# Substitutions in a minibinder against a DUF3168 domain-containing protein

The target was a DUF3168 domain-containing protein.

Target sequence: MIESIISRLSSEVAIFEHRVEGAGNFADLMQRNALPQHTPAAHVLPLGLIGRQADAGAGAFTQGIEEAIAVILTIRNHTPAGQKALAELRDVIFAIVNAIAGWAPSDEIGVFRLTRGSILNASKGTVVYQIDFAITDQLRIL

Starting binder sequence: QSRYSRYIEEALAELAIYQRAERELRAQGDDSDQTRMYLRMLKRLIRRARQRIRVFRRLRRRAAA

The two are predicted to dock like this:
């Protein structure tokens, strides 16, 4: 699933110029207390699993689950306080949401929905923004 | 089931990576806004990886019963 999201963002959001990576790359950045060298850049992280109501009808046990993921957006801007900086951030956020919200990564599971967006840090001309999505999947336990 | 066992293995690998990143970052002794942001993110990511491991282990046990 994470690899599918990375591929989707890489193909649908051209401004990243394929600067879309996973949890391993982001952990390396955090470990070195570094930011992406070239921005805008995105990282796709798994956030967790939420069990939904179980259904044991019809001689089979099924449970809906939600998988949550985060897209971490890093943008460096030469004019961080200007109107152009805010417009660029908004445009990239909308591009990510348009690529993922309502998208089905396979025919056998649901679609992603936007759940949350927030600034994680905004200083020294750099913004780190987190956009969360969730998707429902069905588990068959028999 | 290979699905749950794979998810557990992936979550364990991620947990180890985040725990190492937390140790390395703390060892630098930096107290910047960026360091505090990363430490908050790592704390949350570690907690969520542990939660995933617990949930997937439970689901795997139920699937085996």
């Amino acid at each position: 699933m994470i690899e599918s999201i990375i591929s989707r963002l890489s193909s649908e959001v051209a401004i990243f110029e394929h600067r879309v990576e996973g949890a391993g790359n982001f952990a390396d950045l955090m470990q070195r207390n570094a930011l992406p060298q070239h921005t805008p850049a995105a990282h796709v992280l798994p956030l967790g699993l939420i069990g939904r109501q179980a259904d044991a009808g019809a001689g089979a046990f099924t449970q809906g689950i939600e998988e949550a993921i985060a897209v971490i957006l890093t943008i460096r801007n030469h004019t961080p306080a200007g109107q152009k900086a805010l417009a660029e951030l908004r445009d990239v956020i909308f591009a990510i949401v348009n690529a993922i919200a309502g998208w089905a990564p396979s025919d056998e599971i649901g679609v992603f929905r936007l759940t949350r967006g927030s600034i994680l840090n905004a200083s020294k001309g750099t913004v780190v923004y987190q956009i969360d999505f969730a998707i429902t999947d069905q588990l068959r336990i028999l | 089931q290979s699905r749950y066992s794979r998810y557990i293995e992936e979550a364990l690998a991620e947990l180890a990576i985040y725990q190492r990143a937390e140790r390395e970052l703390r060892a630098q002794g930096d107290d910047s806004d960026q360091t505090r942001m990363y430490l908050r993110m790592l704390k949350r990511l570690i907690r969520r990886a542990r939660q995933r491991i617990r949930v997937f282990r439970r689901l795997r046990r139920r699937a085996a019963a």

All structures and outcomes described here were predicted computationally, and none was measured.

## Trial 1: A21E+R62E

Substituting A21E+R62E into the starting binder, the initial baseline, gave a large predicted loss. Binder Ala21 had rested against target Gln31, while binder Arg62 had only grazed target Phe61 and Gln63. The variant could not be placed reliably on the target. A charged glutamate may have been a poor replacement for alanine's compact methyl group, but neither substitution was tested alone.

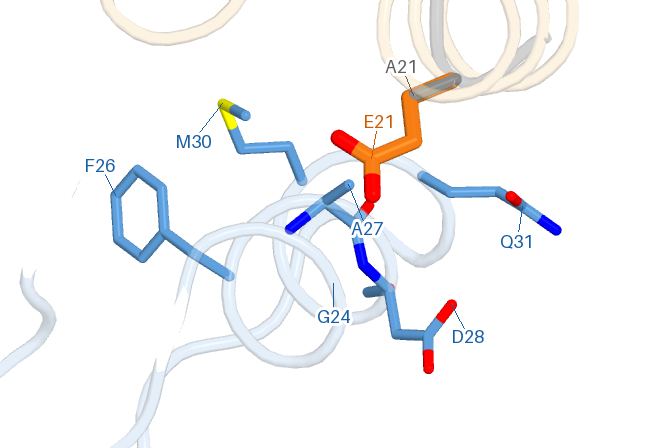
A21E laid onto the baseline pose near target Ala27, Met30 and Gln31, with the old side chain gray, the new one orange and target residues blue. Throughout, dashed lines are the polar contacts of just the one model drawn; the text goes by what most predictions agree on, which may be fewer bonds.

## Trial 2: A21R+L42R

The A21R+L42R variant underperformed the baseline in silico by a wide margin. Binder Ala21 and Leu42 had contacted target Gln31 and Met30, respectively, and no dependable binding mode emerged once both were arginine. Long, charged side chains plausibly suited these nonpolar contacts poorly.

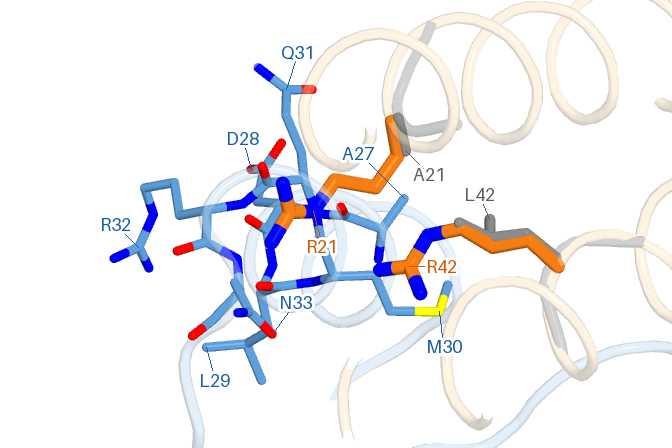
A21R+L42R overlaid on the baseline pose, with target Met30, Gln31 and Asn33.

## Trial 3: E24R+Y38L

With E24R+Y38L, the modelled interface deteriorated sharply. Binder Arg24 lay against target Gln31 as the glutamate had. Binder Leu38 still met target Met30 and Asn33, but lost the tyrosine's packing and backbone hydrogen bond with target Ala34. Binder Tyr18 also parted from target Met30. The pattern suggested that leucine was too small to replace the aromatic ring, although the charge reversal at position 24 could have contributed.

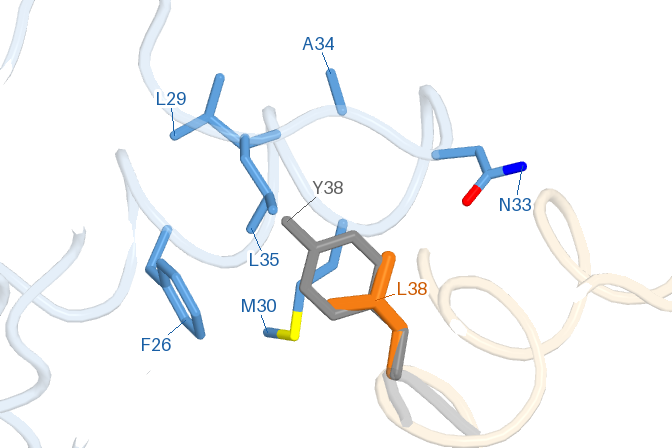
Y38L beside target Met30, Asn33 and Ala34.

## Trial 4: S32G+Y38F

S32G+Y38F left predicted binding about unchanged and was not carried forward. In the binder's loop, Gly32 gave up only a glancing contact with target Asn33. Binder Phe38 lacked the hydroxyl for a hydrogen bond to target Ala34, yet stayed against target Met30, Asn33 and Ala34 and added Leu35. Elsewhere, binder Tyr18 left target Met30, and binder Arg48 lost its hydrogen bond to the backbone of target Leu47. Taken with trial 3, this implied that the ring mattered more than its hydroxyl.

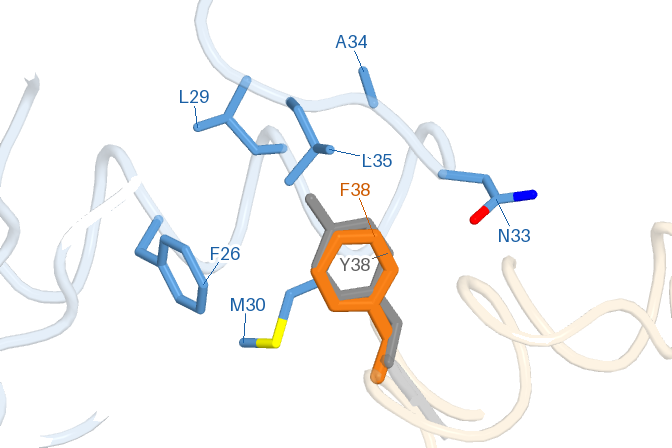
Y38F among target Met30, Asn33, Ala34 and Leu35.

## Trial 5: R3N+L45W

R3N+L45W produced a large predicted loss. Binder Asn3 did not replace the salt bridge from Arg3 to target Asp137. Binder Trp45 kept the leucine's contact with target Leu45 and extended to target Phe26 and Met30. Binder Tyr38 also reached target Phe26, but binder Tyr18 lost target Ala27 and Met30. The missing charge pair, crowding by the bulky indole, or both may have outweighed the added packing.

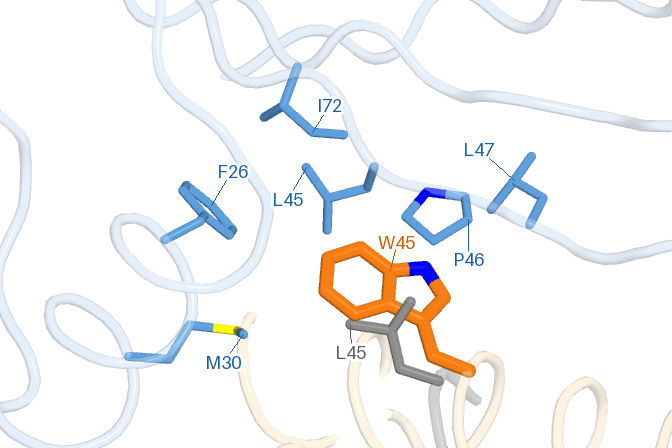
Binder L45W with target Phe26, Met30 and Leu45.

## Trial 6: A21D+R48Q

The modelled interface deteriorated severely under A21D+R48Q. Binder Ala21 had touched target Gln31, and binder Arg48 had lain along target Leu47 while hydrogen-bonding to its backbone. The variant's placement was too uncertain to assign contacts. Aspartate is charged and a poor helix former, and glutamine has less reach than arginine, so either could have been responsible.

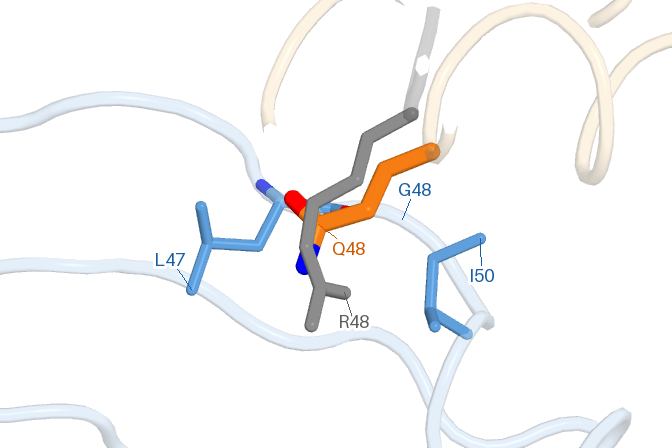
R48Q near target Leu47, Gly48 and Ile50.

## Trial 7: R3I+R52I

R3I+R52I underperformed the baseline in silico. Binder Ile3 made no lasting contact, so the salt bridge to target Asp137 again disappeared. Binder Ile52 preserved the arginine's contact with target Gly48. Meanwhile, binder Tyr38 gained target Phe26, and binder Tyr18 lost target Met30. As in trial 5, the result was consistent with a useful positive charge at position 3, without isolating it.

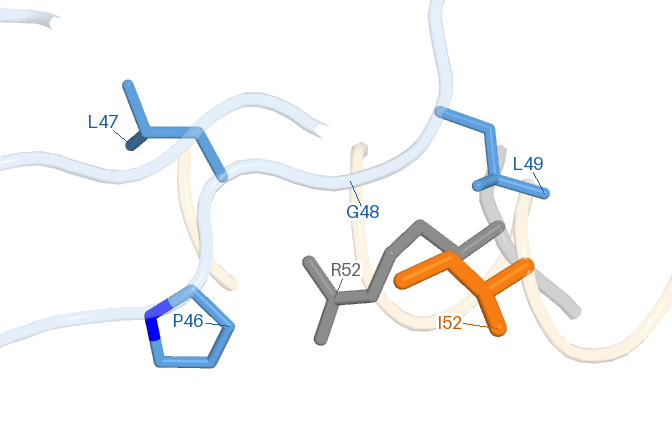
R52I alongside target Pro46, Leu47, Gly48 and Leu49.

## Trial 8: M37F

M37F gave a predicted gain and became the baseline. Binder Phe37 occupied the same patch as the methionine, formed by target Leu120, Asn121 and Val128. A rigid, flat ring probably covered this largely nonpolar strand surface better than a flexible chain. Binder Tyr18 exchanged target Met30 for Ala23, and binder Arg44 gained a hydrogen bond to target Gln130. Against this, binder Met41 lost target Ile72, and binder Arg48 lost its hydrogen bond to target Leu47.

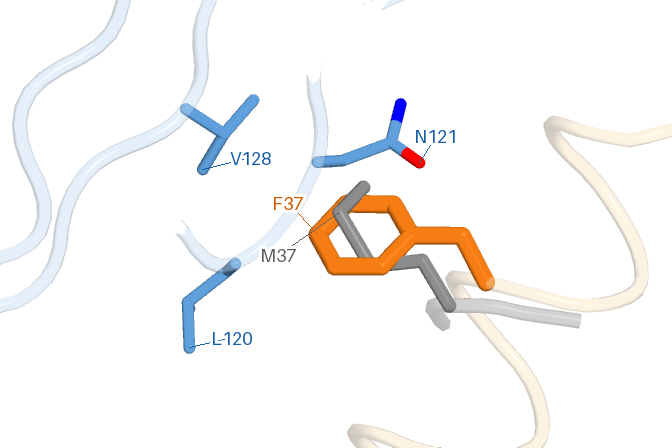
M37F against target Leu120, Asn121 and Val128.

## Trial 9: E14F+M41N

Adding E14F+M41N caused a large predicted loss. Binder Phe14 kept the glutamate's contact with target Pro46 and added target Ala23, while binder Tyr18 lost target Ala23 and binder Arg52 lost target Pro46. Binder Asn41 touched target Met30 instead of Phe26 and Leu120. A short polar amide was probably ill suited to that hydrophobic site, and the new ring may also have displaced its neighbors.

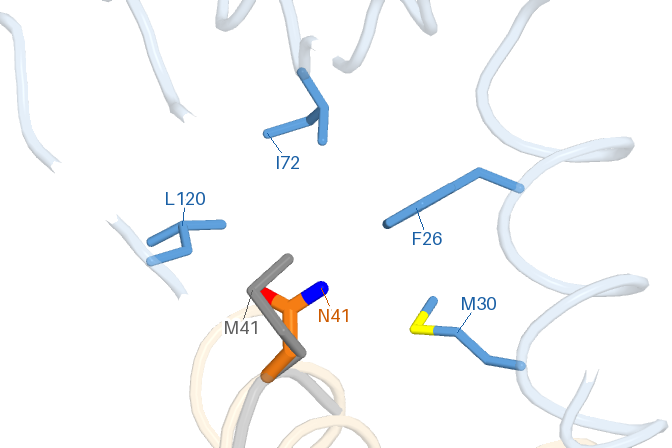
M41N with target Phe26, Met30, Ile72 and Leu120.

## Trial 10: Y7R+E14D

Y7R+E14D outperformed the baseline in silico, and both substitutions were kept. Binder Tyr7 had lacked a stable partner, whereas Arg7 formed a salt bridge with target Glu67. Binder Glu14 had pressed against target Pro46, but the shorter Asp14 only skimmed target Pro46 and Ala23. Binder Arg52 gained target Leu47, and binder Arg44 lost its hydrogen bond to target Gln130. The new charge pair was the more evident explanation, though its effect was not separated from that of E14D.

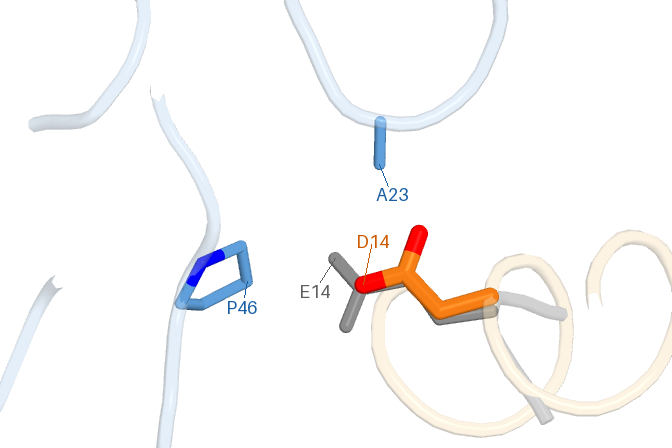
E14D near target Ala23 and Pro46.

## Trial 11: A21G+R52A

After A21G+R52A, the modelled interface deteriorated greatly. Binder Ala21 had sat against target Ala27 and Gln31, but Gly21 scarcely reached the latter. Binder Arg52 had stretched along target Pro46, Leu47 and Gly48, whereas Ala52 retained only a faint contact with the glycine. Binder Ile17 and Tyr18 both lost target Ala23. Both truncations removed packing, and glycine may additionally have loosened the binder's first helix.

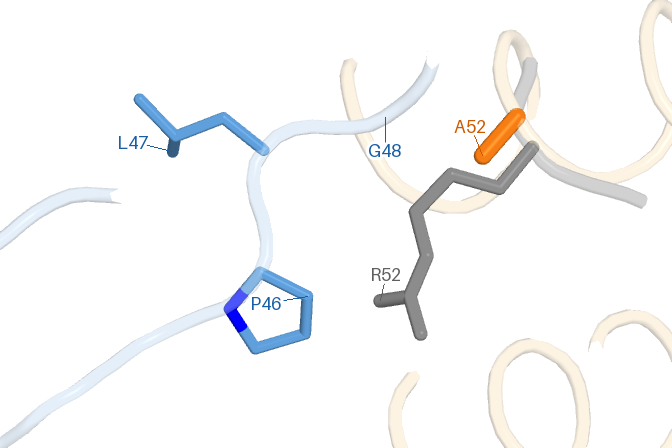
R52A beside target Pro46, Leu47 and Gly48.

## Trial 12: Y18R+F56Y

Y18R+F56Y led to a large predicted loss. Binder Tyr18 had covered target Ala23 and Ala27, and binder Phe56 had leaned on target Leu49. No trustworthy complex was obtained for the variant. Both substitutions brought more polar groups to nonpolar contacts, with arginine the more drastic change, but the cause remained unresolved.

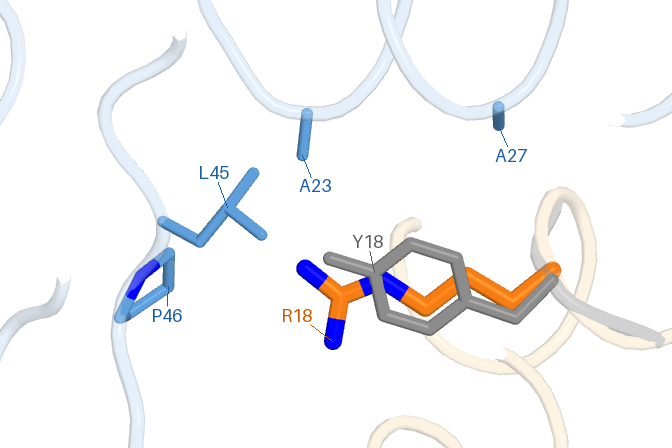
Y18R superimposed on the baseline pose, with target Ala23, Ala27, Leu45 and Pro46.

## Trial 13: T35A+F56W

With T35A+F56W, the modelled interface improved, and this variant became the baseline. Binder Thr35 had hydrogen-bonded to target Asn33, and Ala35 did so through its own backbone. Binder Trp56 kept the phenylalanine's contact with target Leu49 and also reached target Glu67. The broader ring may have covered more surface, and alanine may have steadied the second helix, but their contributions could not be distinguished.

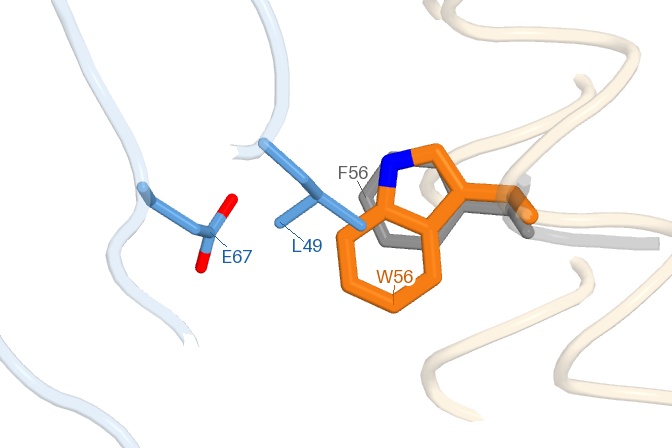
F56W with target Leu49 and Glu67.

## Trial 14: L42I+R52K

The chemically conservative pair L42I+R52K underperformed in silico. Binder Ile42 met target Met30 as leucine had. Binder Lys52 merely brushed target Pro46 and Leu49, giving up the arginine's packing along target Pro46, Leu47 and Gly48. Binder Trp56 also lost target Glu67. This suggested that arginine's flat guanidinium group offered more than charge, although the branching of Ile42 could also have carried a cost.

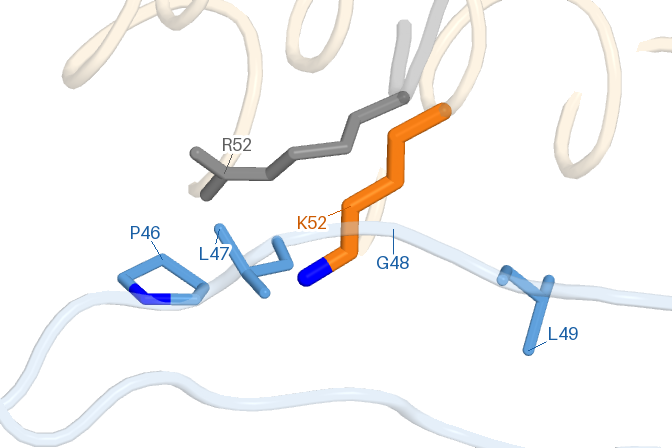
R52K along target Pro46, Leu47, Gly48 and Leu49.

## Trial 15: A21D+V55F

For A21D+V55F, the predicted loss was large. Binder Ala21 had fitted against target Ala27 and Gln31, and binder Val55 against target Leu49. The variant had no well-defined position on the target. Every replacement of Ala21 had now accompanied a large predicted loss, pointing to a close fit for its methyl group, though a second substitution was always present.

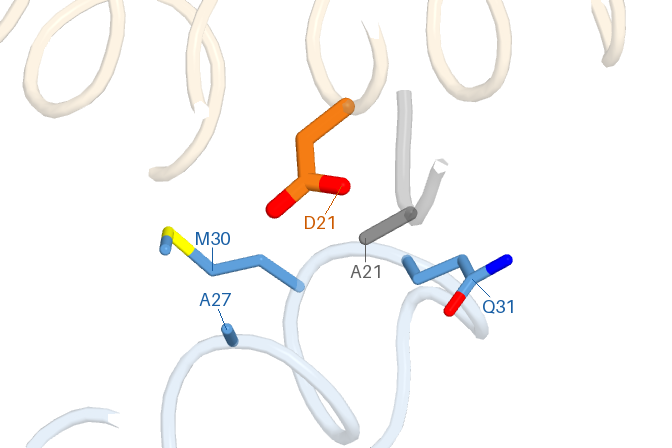
A21D near target Ala27, Met30 and Gln31.

## Trial 16: D30H+F37Q

D30H+F37Q resulted in a predicted loss. Binder His30 touched target Asn33 without the aspartate's hydrogen bond. Binder Gln37 stayed against target Asn121 and hydrogen-bonded to the backbone of target Leu120, but surrendered the ring's packing with target Leu120 and Val128.

Binder Gln51 and Arg52 gained hydrogen bonds to the target backbone at Leu49 and Leu47, respectively. Binder Ile17 moved from target Ala23 and Ala27 to Gly24, and binder Tyr38 no longer packed against target Ala34. The new hydrogen bonds apparently did not offset the lost nonpolar coverage and the altered loop contact.

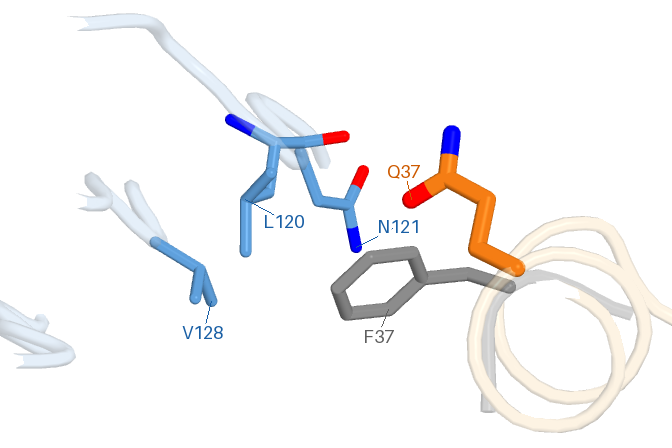
F37Q facing target Leu120, Asn121 and Val128.

## Final design

The best design came from trial 13 and carried Y7R+E14D+T35A+M37F+F56W. It far outperformed the starting binder in silico, and its interface was predicted with confidence.

Final binder sequence: QSRYSRRIEEALADLAIYQRAERELRAQGDDSDQARFYLRMLKRLIRRARQRIRVWRRLRRRAAA

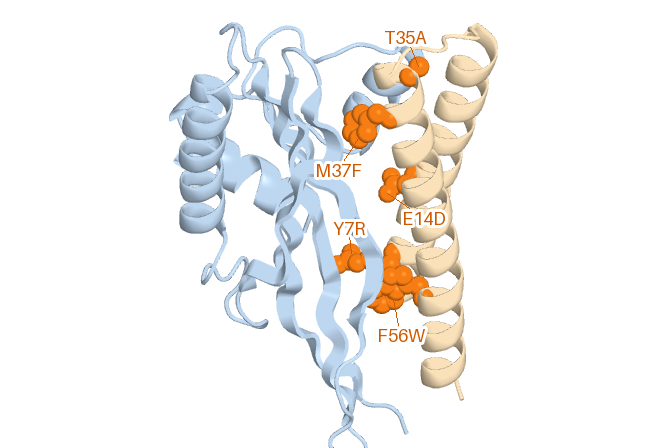
The final complex, with the target pale blue, the binder pale orange and side chains that differ from the start as orange spheres.

## What the predictions favored

The predictions favored aromatic and hydrophobic side chains along the binder's second helix. The clearest case, and the only substitution tested alone, was binder Phe37 over target Leu120, Asn121 and Val128. Paired substitutions supported a tyrosine or phenylalanine at binder position 38, beside target Met30, Asn33 and Ala34. They also supported keeping binder Met41, Leu42 and Leu45 around target Phe26 and Met30, and placing tryptophan at position 56 against target Leu49 and Glu67. On the first helix, binder Tyr18 and the small Ala21 appeared to suit the helical surface of target Ala23, Ala27 and Gln31.

The favored polar residues had specific partners. Binder Arg3 paired with target Glu67 and Asp137, and binder Arg7 with target Glu67. Binder Arg48 and Arg52 lay along the target strand from Pro46 to Gly48, while binder Asp30, Gln34 and the Ala35 backbone hydrogen-bonded to target Asn33.

Subject to the pairing of substitutions, the predictions argued against charge or glycine at binder position 21, polar or charged replacements at 18, 37, 41 and 42, leucine at 38, tryptophan at 45, and removal of the arginines at 3, 48 and 52.